The binder covers a surface of the trehalose operon transcriptional repressor from Weissella viridescens where an acidic helical patch lies beside a β-strand. The binder is a nanobody (VHH) of 119 residues, and the target sequence may represent a single domain. All structures and binding outcomes described here are computed, not measured.

Target sequence: MGLEIDYAIKTLTVELADADDRRYMQIPAYAPVVVVRSKTYLKDSAVVSYTESRHRADRFSSVILLKGIKREGI

Starting nanobody: QVQLVESGGGLVQAGGSLRLSCAASGSISSINKMGWYRQAPGKQRELVATITSTGMRDYADSVKGRFTISRDNAKNTVYLQMNSLKPEDTAVYYCRHRNFGEIYTEIYWGQGTQVTVSS

Numbering is sequential along each chain and follows no antibody scheme. In the starting model, CDR3 residues Ile103, Thr105 and Ile107 form backbone hydrogen bonds with target strand residues Arg56, Arg54 and Glu52, respectively. At the helical patch, binder Lys33 and Arg98 form salt bridges with aspartates, while binder Ile31 and Phe100 rest against target Tyr24.

In round 1, the CDR3 mutation T105Y is predicted to undermine the interaction. Threonine pairs through its backbone with target Arg54, whereas the tyrosine variant cannot be placed with confidence. The larger ring may be hard to accommodate in this particular design.

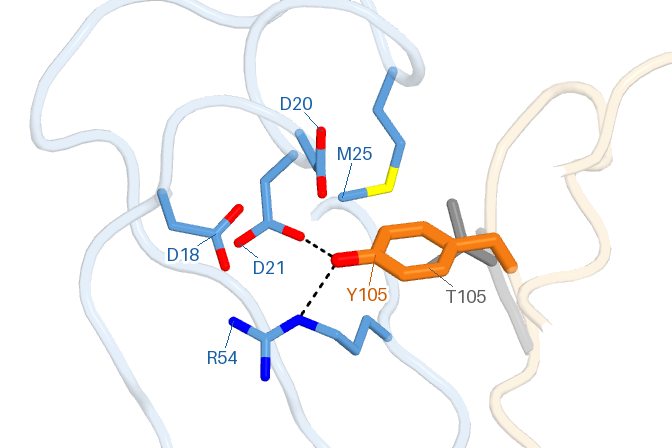
T105Y near target Asp20, Asp21, Met25 and Arg54, with the old side chain gray, the new one orange and target residues blue. The close-ups each come from a single predicted structure, whose polar contacts are dashed; only those that persist from model to model count as bonds in the text.

Under I31V in round 2, the interface is expected to become neither stronger nor weaker. Both side chains lie against target Tyr24 from CDR1, so the extra carbon of isoleucine appears dispensable. Only improvements are carried forward, and the starting design stays.

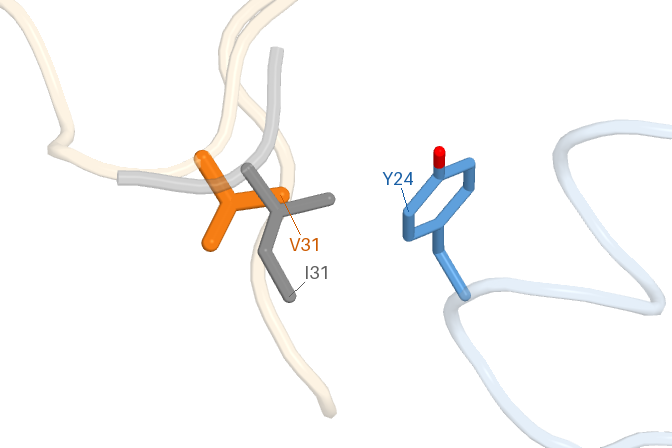
I31V beside target Tyr24.

Round 3, I103L, seems neutral for predicted binding. Leucine keeps the backbone bond to target Arg56 and the contact with Arg59, suggesting that the side chain's branch point matters little.

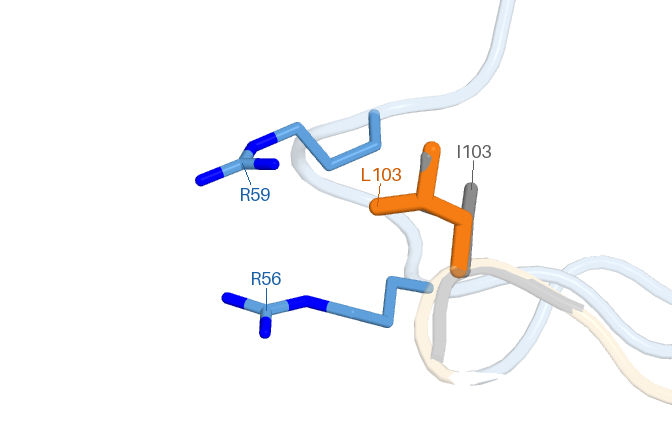
I103L with target Arg56 and Arg59.

Carrying G101R/Y108R in round 4, the binder is essentially unchanged in predicted binding. Binder Arg101, like glycine, only grazes target Tyr24 and Met25, and Arg108 takes over the tyrosine's contact with target Thr51. Added packing of binder Ile103 and Ile107 along the strand brings no evident benefit.

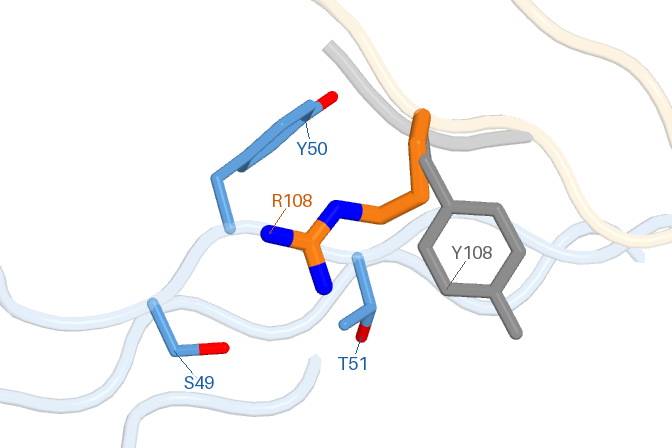
Y108R with target Ser49, Tyr50 and Thr51.

Grafting E102D onto the starting design in round 5 leaves its modelled grip about the same. Either acid sits at the fringe of target Tyr24, Met25 and Arg56, where shortening it probably disturbs little.

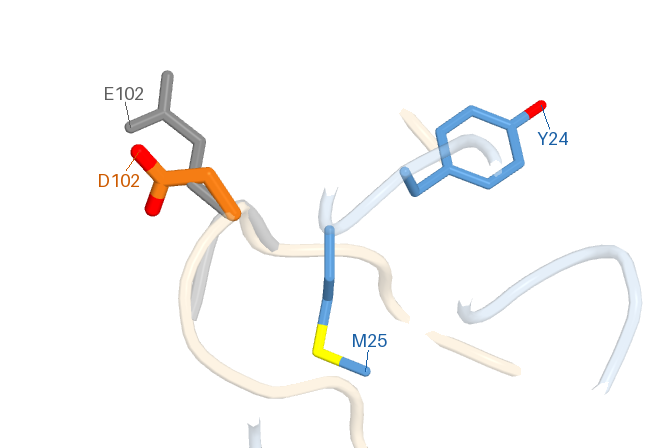
E102D near target Tyr24 and Met25.

With T105K in round 6, the predicted interaction is severely undermined. No reliable pose emerges, so the fate of the backbone bond to target Arg54 is unknown. Repulsion between lysine and that arginine is one possible cause.

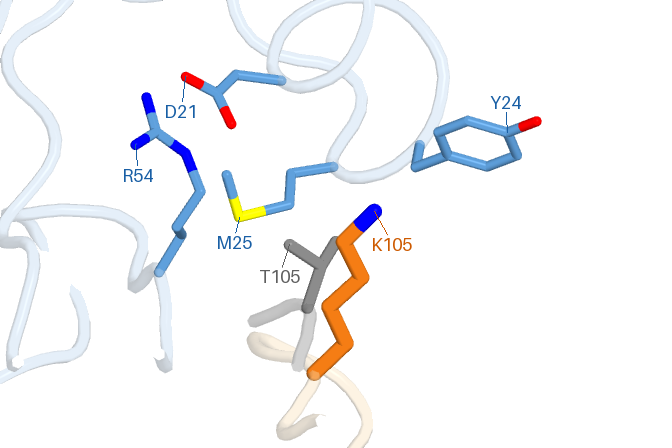
T105K near target Asp21, Tyr24, Met25 and Arg54.

Under Y104R/T105D in round 7, the computed interface is about as strong as before. Binder Arg104 lies against target His55 as tyrosine does, and Asp105 preserves the backbone bond to target Arg54. The new carboxylate approaches the like charge of target Asp21, a cost perhaps offset by new packing of binder Ile107 against target Arg54.

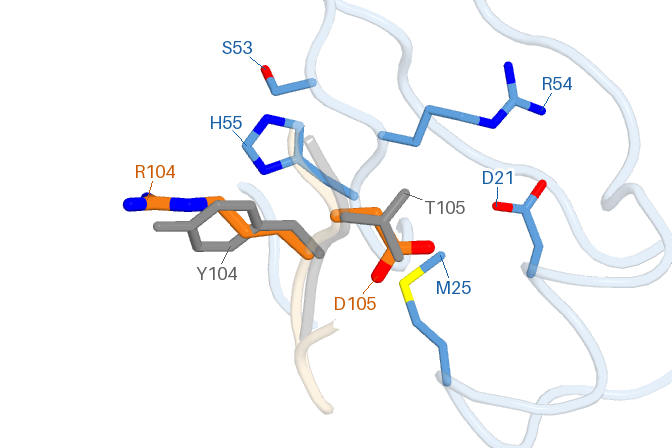
Y104R/T105D with target Asp21, Arg54 and His55.

Round 8, I31D/T105P, appears to help predicted binding. Binder Asp31 replaces nonpolar contact with a hydrogen bond to target Tyr24. Proline, which has no amide hydrogen, gives up the backbone bond to target Arg54 and meets Thr51 instead. Binder Arg45 gains packing and a hydrogen bond with target Tyr50, and binder Arg96 a salt bridge with target Glu52. Meanwhile, binder Arg98 loses target Asp18, and binder Ile103 loses its hold on target Arg56 and Arg59. Neither mutation can be credited alone, and both enter the best design so far.

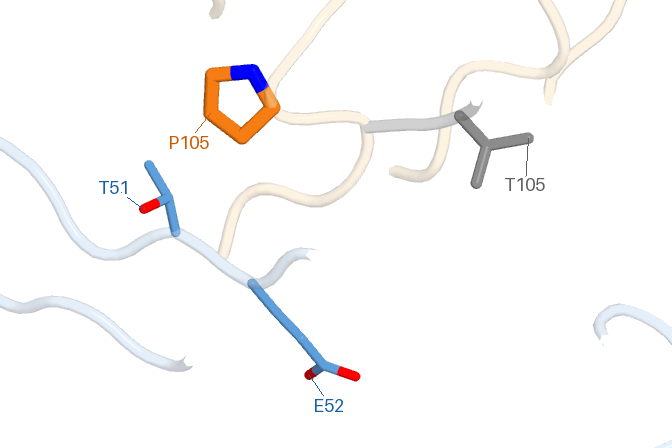
T105P with target Thr51 and Glu52, the old binder superposed on the new pose.

Carrying R98K in round 9, the binder is greatly impaired in predicted binding relative to the I31D/T105P design. Arginine forms salt bridges with target Asp20 and Asp21, while the lysine variant yields no dependable model. With backbone pairing reduced, this design may rely on the longer reach of arginine.

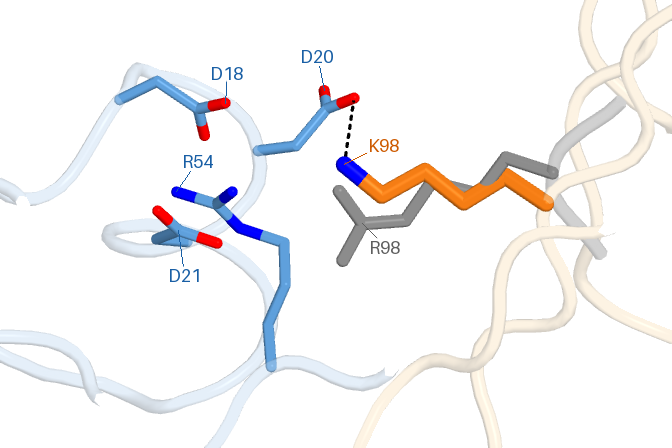
R98K among target Asp18, Asp20, Asp21 and Arg54.

Adding E102P to the best design so far in round 10 leaves its predicted grip about the same. Neither residue contacts the target persistently, and the loss of packing between binder Arg45 and target Tyr50 has no apparent cost.

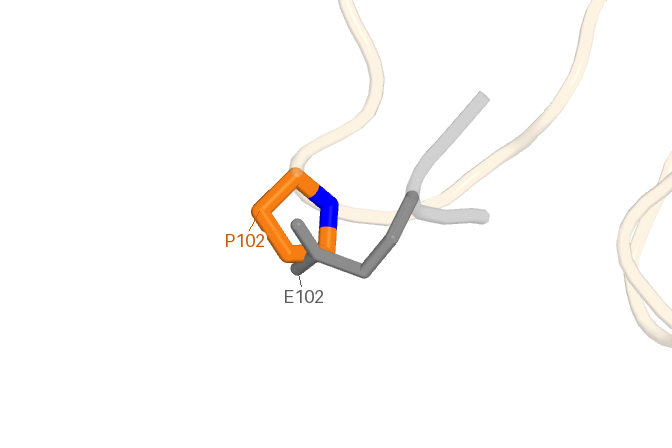
E102P, with no target residue close enough to be drawn.

Owing to E102P/P105Y in round 11, the predicted interaction is reinforced. The pose shifts, and binder Pro102 just brushes the target. In place of the proline's contact with target Thr51, binder Tyr105 hydrogen-bonds to target Asp21, lies against Met25 and Arg54, and restores backbone pairing with Arg54. Binder Ile103 regains its bond to target Arg56, and binder Arg98 its bridge to target Asp18. Binder Asp31 now packs against target Tyr24 without a hydrogen bond, and binder Arg45 releases target Tyr50.

Because E102P alone is neutral, the tyrosine probably drives the gain. Yet the same residue is unfavorable in round 1, so it seems to need binder Asp31, Pro102 or both. The pair is carried forward.

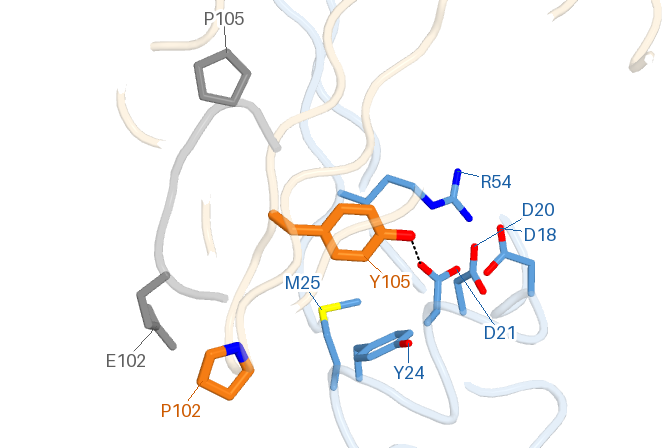
E102P/P105Y with target Asp21, Tyr24, Met25 and Arg54, the old binder superposed on the new pose.

Under F100W/E106N in round 12, the interface is expected to become much weaker. Beforehand, binder Phe100 rests on target Asp20 and Tyr24, and binder Glu106 scarcely reaches target Glu52 and Ser53. The bulkier indole may not fit, but the variant has no trustworthy pose and the two effects cannot be separated.

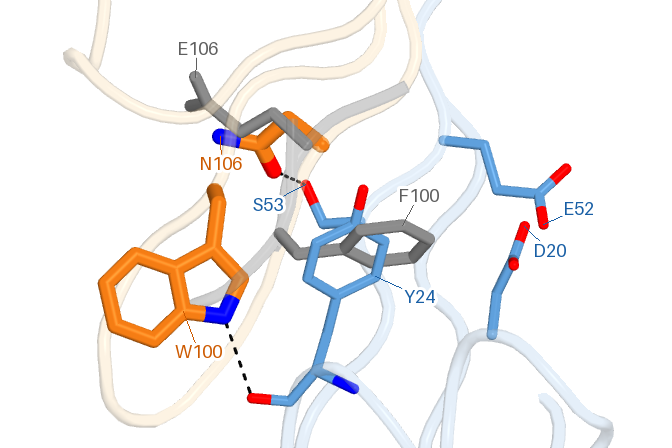
F100W/E106N with target Asp20, Tyr24, Glu52 and Ser53.

Round 13, R98K, seems to aid predicted binding. Lysine keeps the salt bridge to target Asp20, loses that to Asp18, and avoids the arginine's close approach to target Arg54. Relief of this repulsion may outweigh the lost bridge now that binder Tyr105 anchors the region, which would explain the contrast with round 9. The mutation is retained.

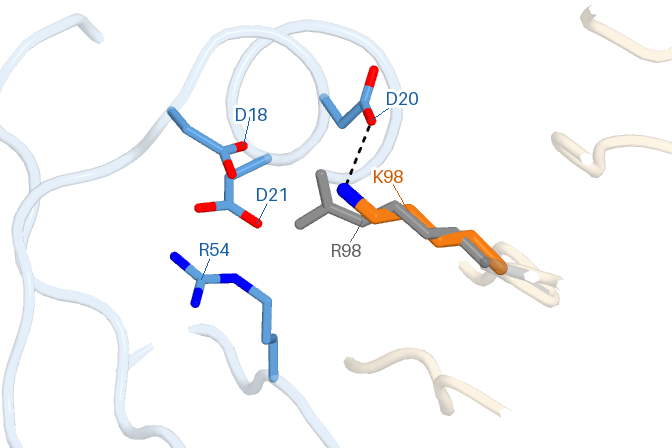
R98K with target Asp18, Asp20, Asp21 and Arg54.

Carrying D31Q/I107M in round 14, the binder roughly matches the best design so far in predicted binding. Glutamine still rests on target Tyr24. Methionine keeps the backbone bond to target Glu52 and the packing with Glu52 and Arg54, and also reaches Ser53. Neither this nor a salt bridge from binder Arg96 to target Glu52 yields a net gain.

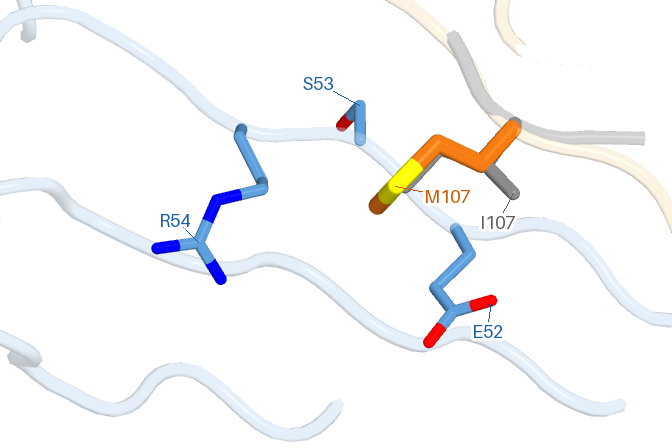
I107M along target Glu52, Ser53 and Arg54.

Introducing Y104H in round 15 leaves the modelled grip essentially unchanged. Histidine lies against target His55, as tyrosine and arginine do, suggesting a permissive contact.

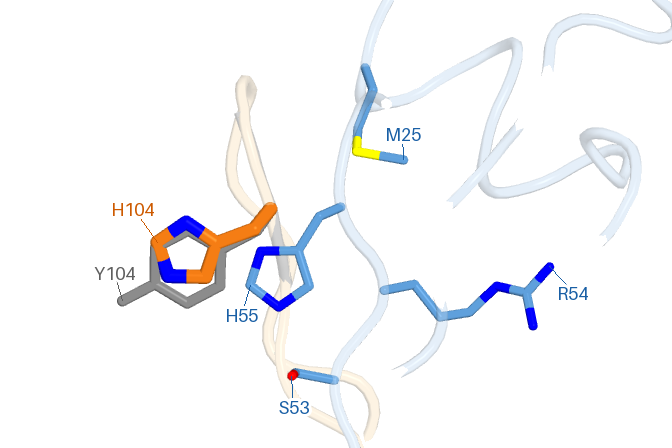
Y104H near target Ser53, Arg54 and His55.

As a result of P102L/Y105S in round 16, the predicted interaction is undermined. Leucine remains peripheral, like proline. Serine keeps the backbone bond to target Arg54 but loses the hydrogen bond to Asp21 and the ring's packing against Asp21, Met25 and Arg54. Binder Lys98 also comes near the like charge of target Arg54. Loss of the tyrosine is the likelier cause, although it is not tested alone.

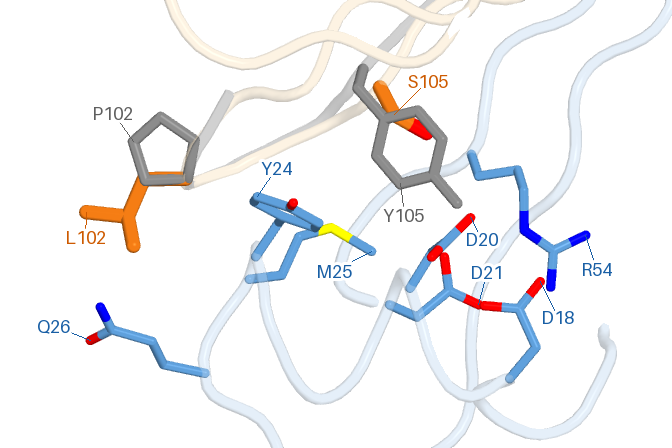
P102L/Y105S with target Asp21, Tyr24, Met25, Gln26 and Arg54.

Under F100Y/I103V in round 17, the computed interface becomes far weaker. Binder Tyr100 retains the phenylalanine's contacts and adds a hydrogen bond to target Asp20, while valine preserves those with target Arg56 and Arg59. Binder Ile107 loses target Arg54, but packing is gained elsewhere. These contacts do not explain so large a decline.

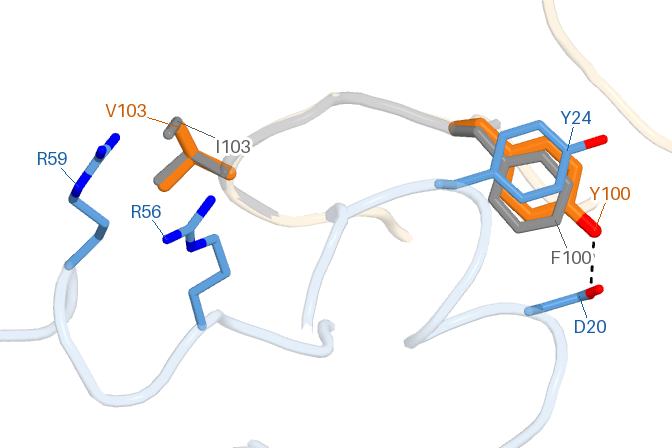
F100Y/I103V with target Asp20, Tyr24, Arg56 and Arg59.

Round 18, F100Y/G101W, appears to hurt predicted binding severely. Binder Tyr100 keeps target Tyr24 but leaves Asp20, and the tryptophan, like glycine, hardly engages the target. The salt bridge from binder Lys33, the packing of binder Asp31 and the backbone bond of binder Ile103 all disappear. F100Y is shared with round 17 and is therefore suspect, though its partners may contribute.

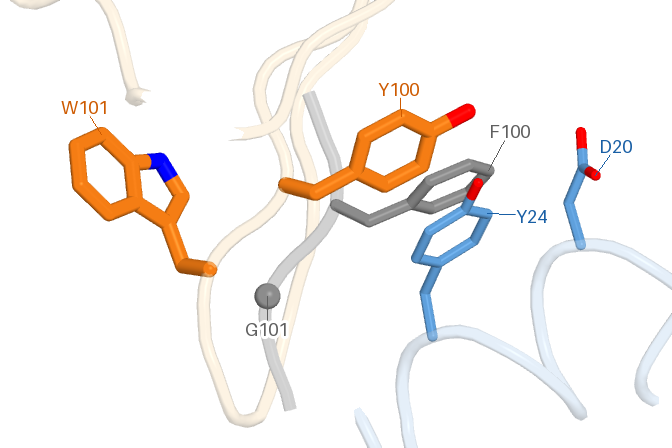
F100Y/G101W with target Asp20 and Tyr24.

The best design overall is that of round 13, carrying I31D/R98K/E102P/T105Y. Its predicted binding is far better than that of the start, and its interface is modelled with confidence.

Final nanobody: QVQLVESGGGLVQAGGSLRLSCAASGSISSDNKMGWYRQAPGKQRELVATITSTGMRDYADSVKGRFTISRDNAKNTVYLQMNSLKPEDTAVYYCRHKNFGPIYYEIYWGQGTQVTVSS

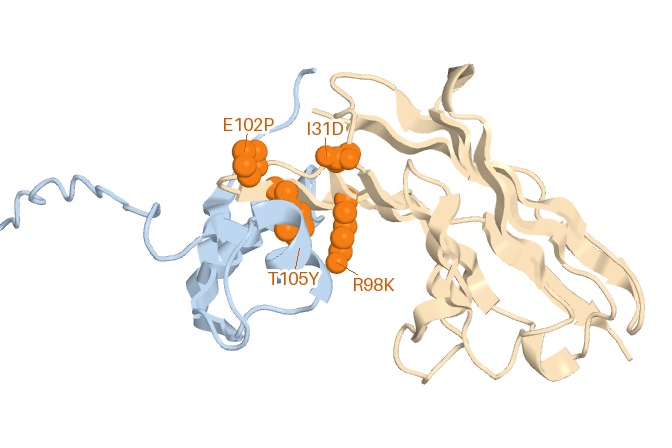
The final complex, with the target pale blue, the binder pale orange and side chains that differ from the start as orange spheres.

The predictions favor a binder that pairs CDR3 with the target strand while holding the helical patch with aromatic and basic side chains. Binder positions 103, 105 and 107 supply backbone bonds to target Arg56, Arg54 and Glu52, and framework Trp109 rests on target Tyr50. In the presence of binder Asp31 and Pro102, tyrosine at 105 links the strand to target Asp21 and Met25. Lysines at binder positions 33 and 98 pair with target Asp20, although arginine is preferred at 98 in the Pro105 design. Binder Phe100, against target Asp20 and Tyr24, is best retained, since every pair of mutations that enlarges it fares far worse.

Binder positions 31, 102, 104 and 108 appear more tolerant, and 103 and 107 accept leucine and methionine, respectively. The predictions disfavor lysine at 105 and probably the exchange of an established Tyr105 for a small residue. They also caution against judging a mutation in only one background, since the preferences at 98 and 105 reverse as the surrounding sequence changes.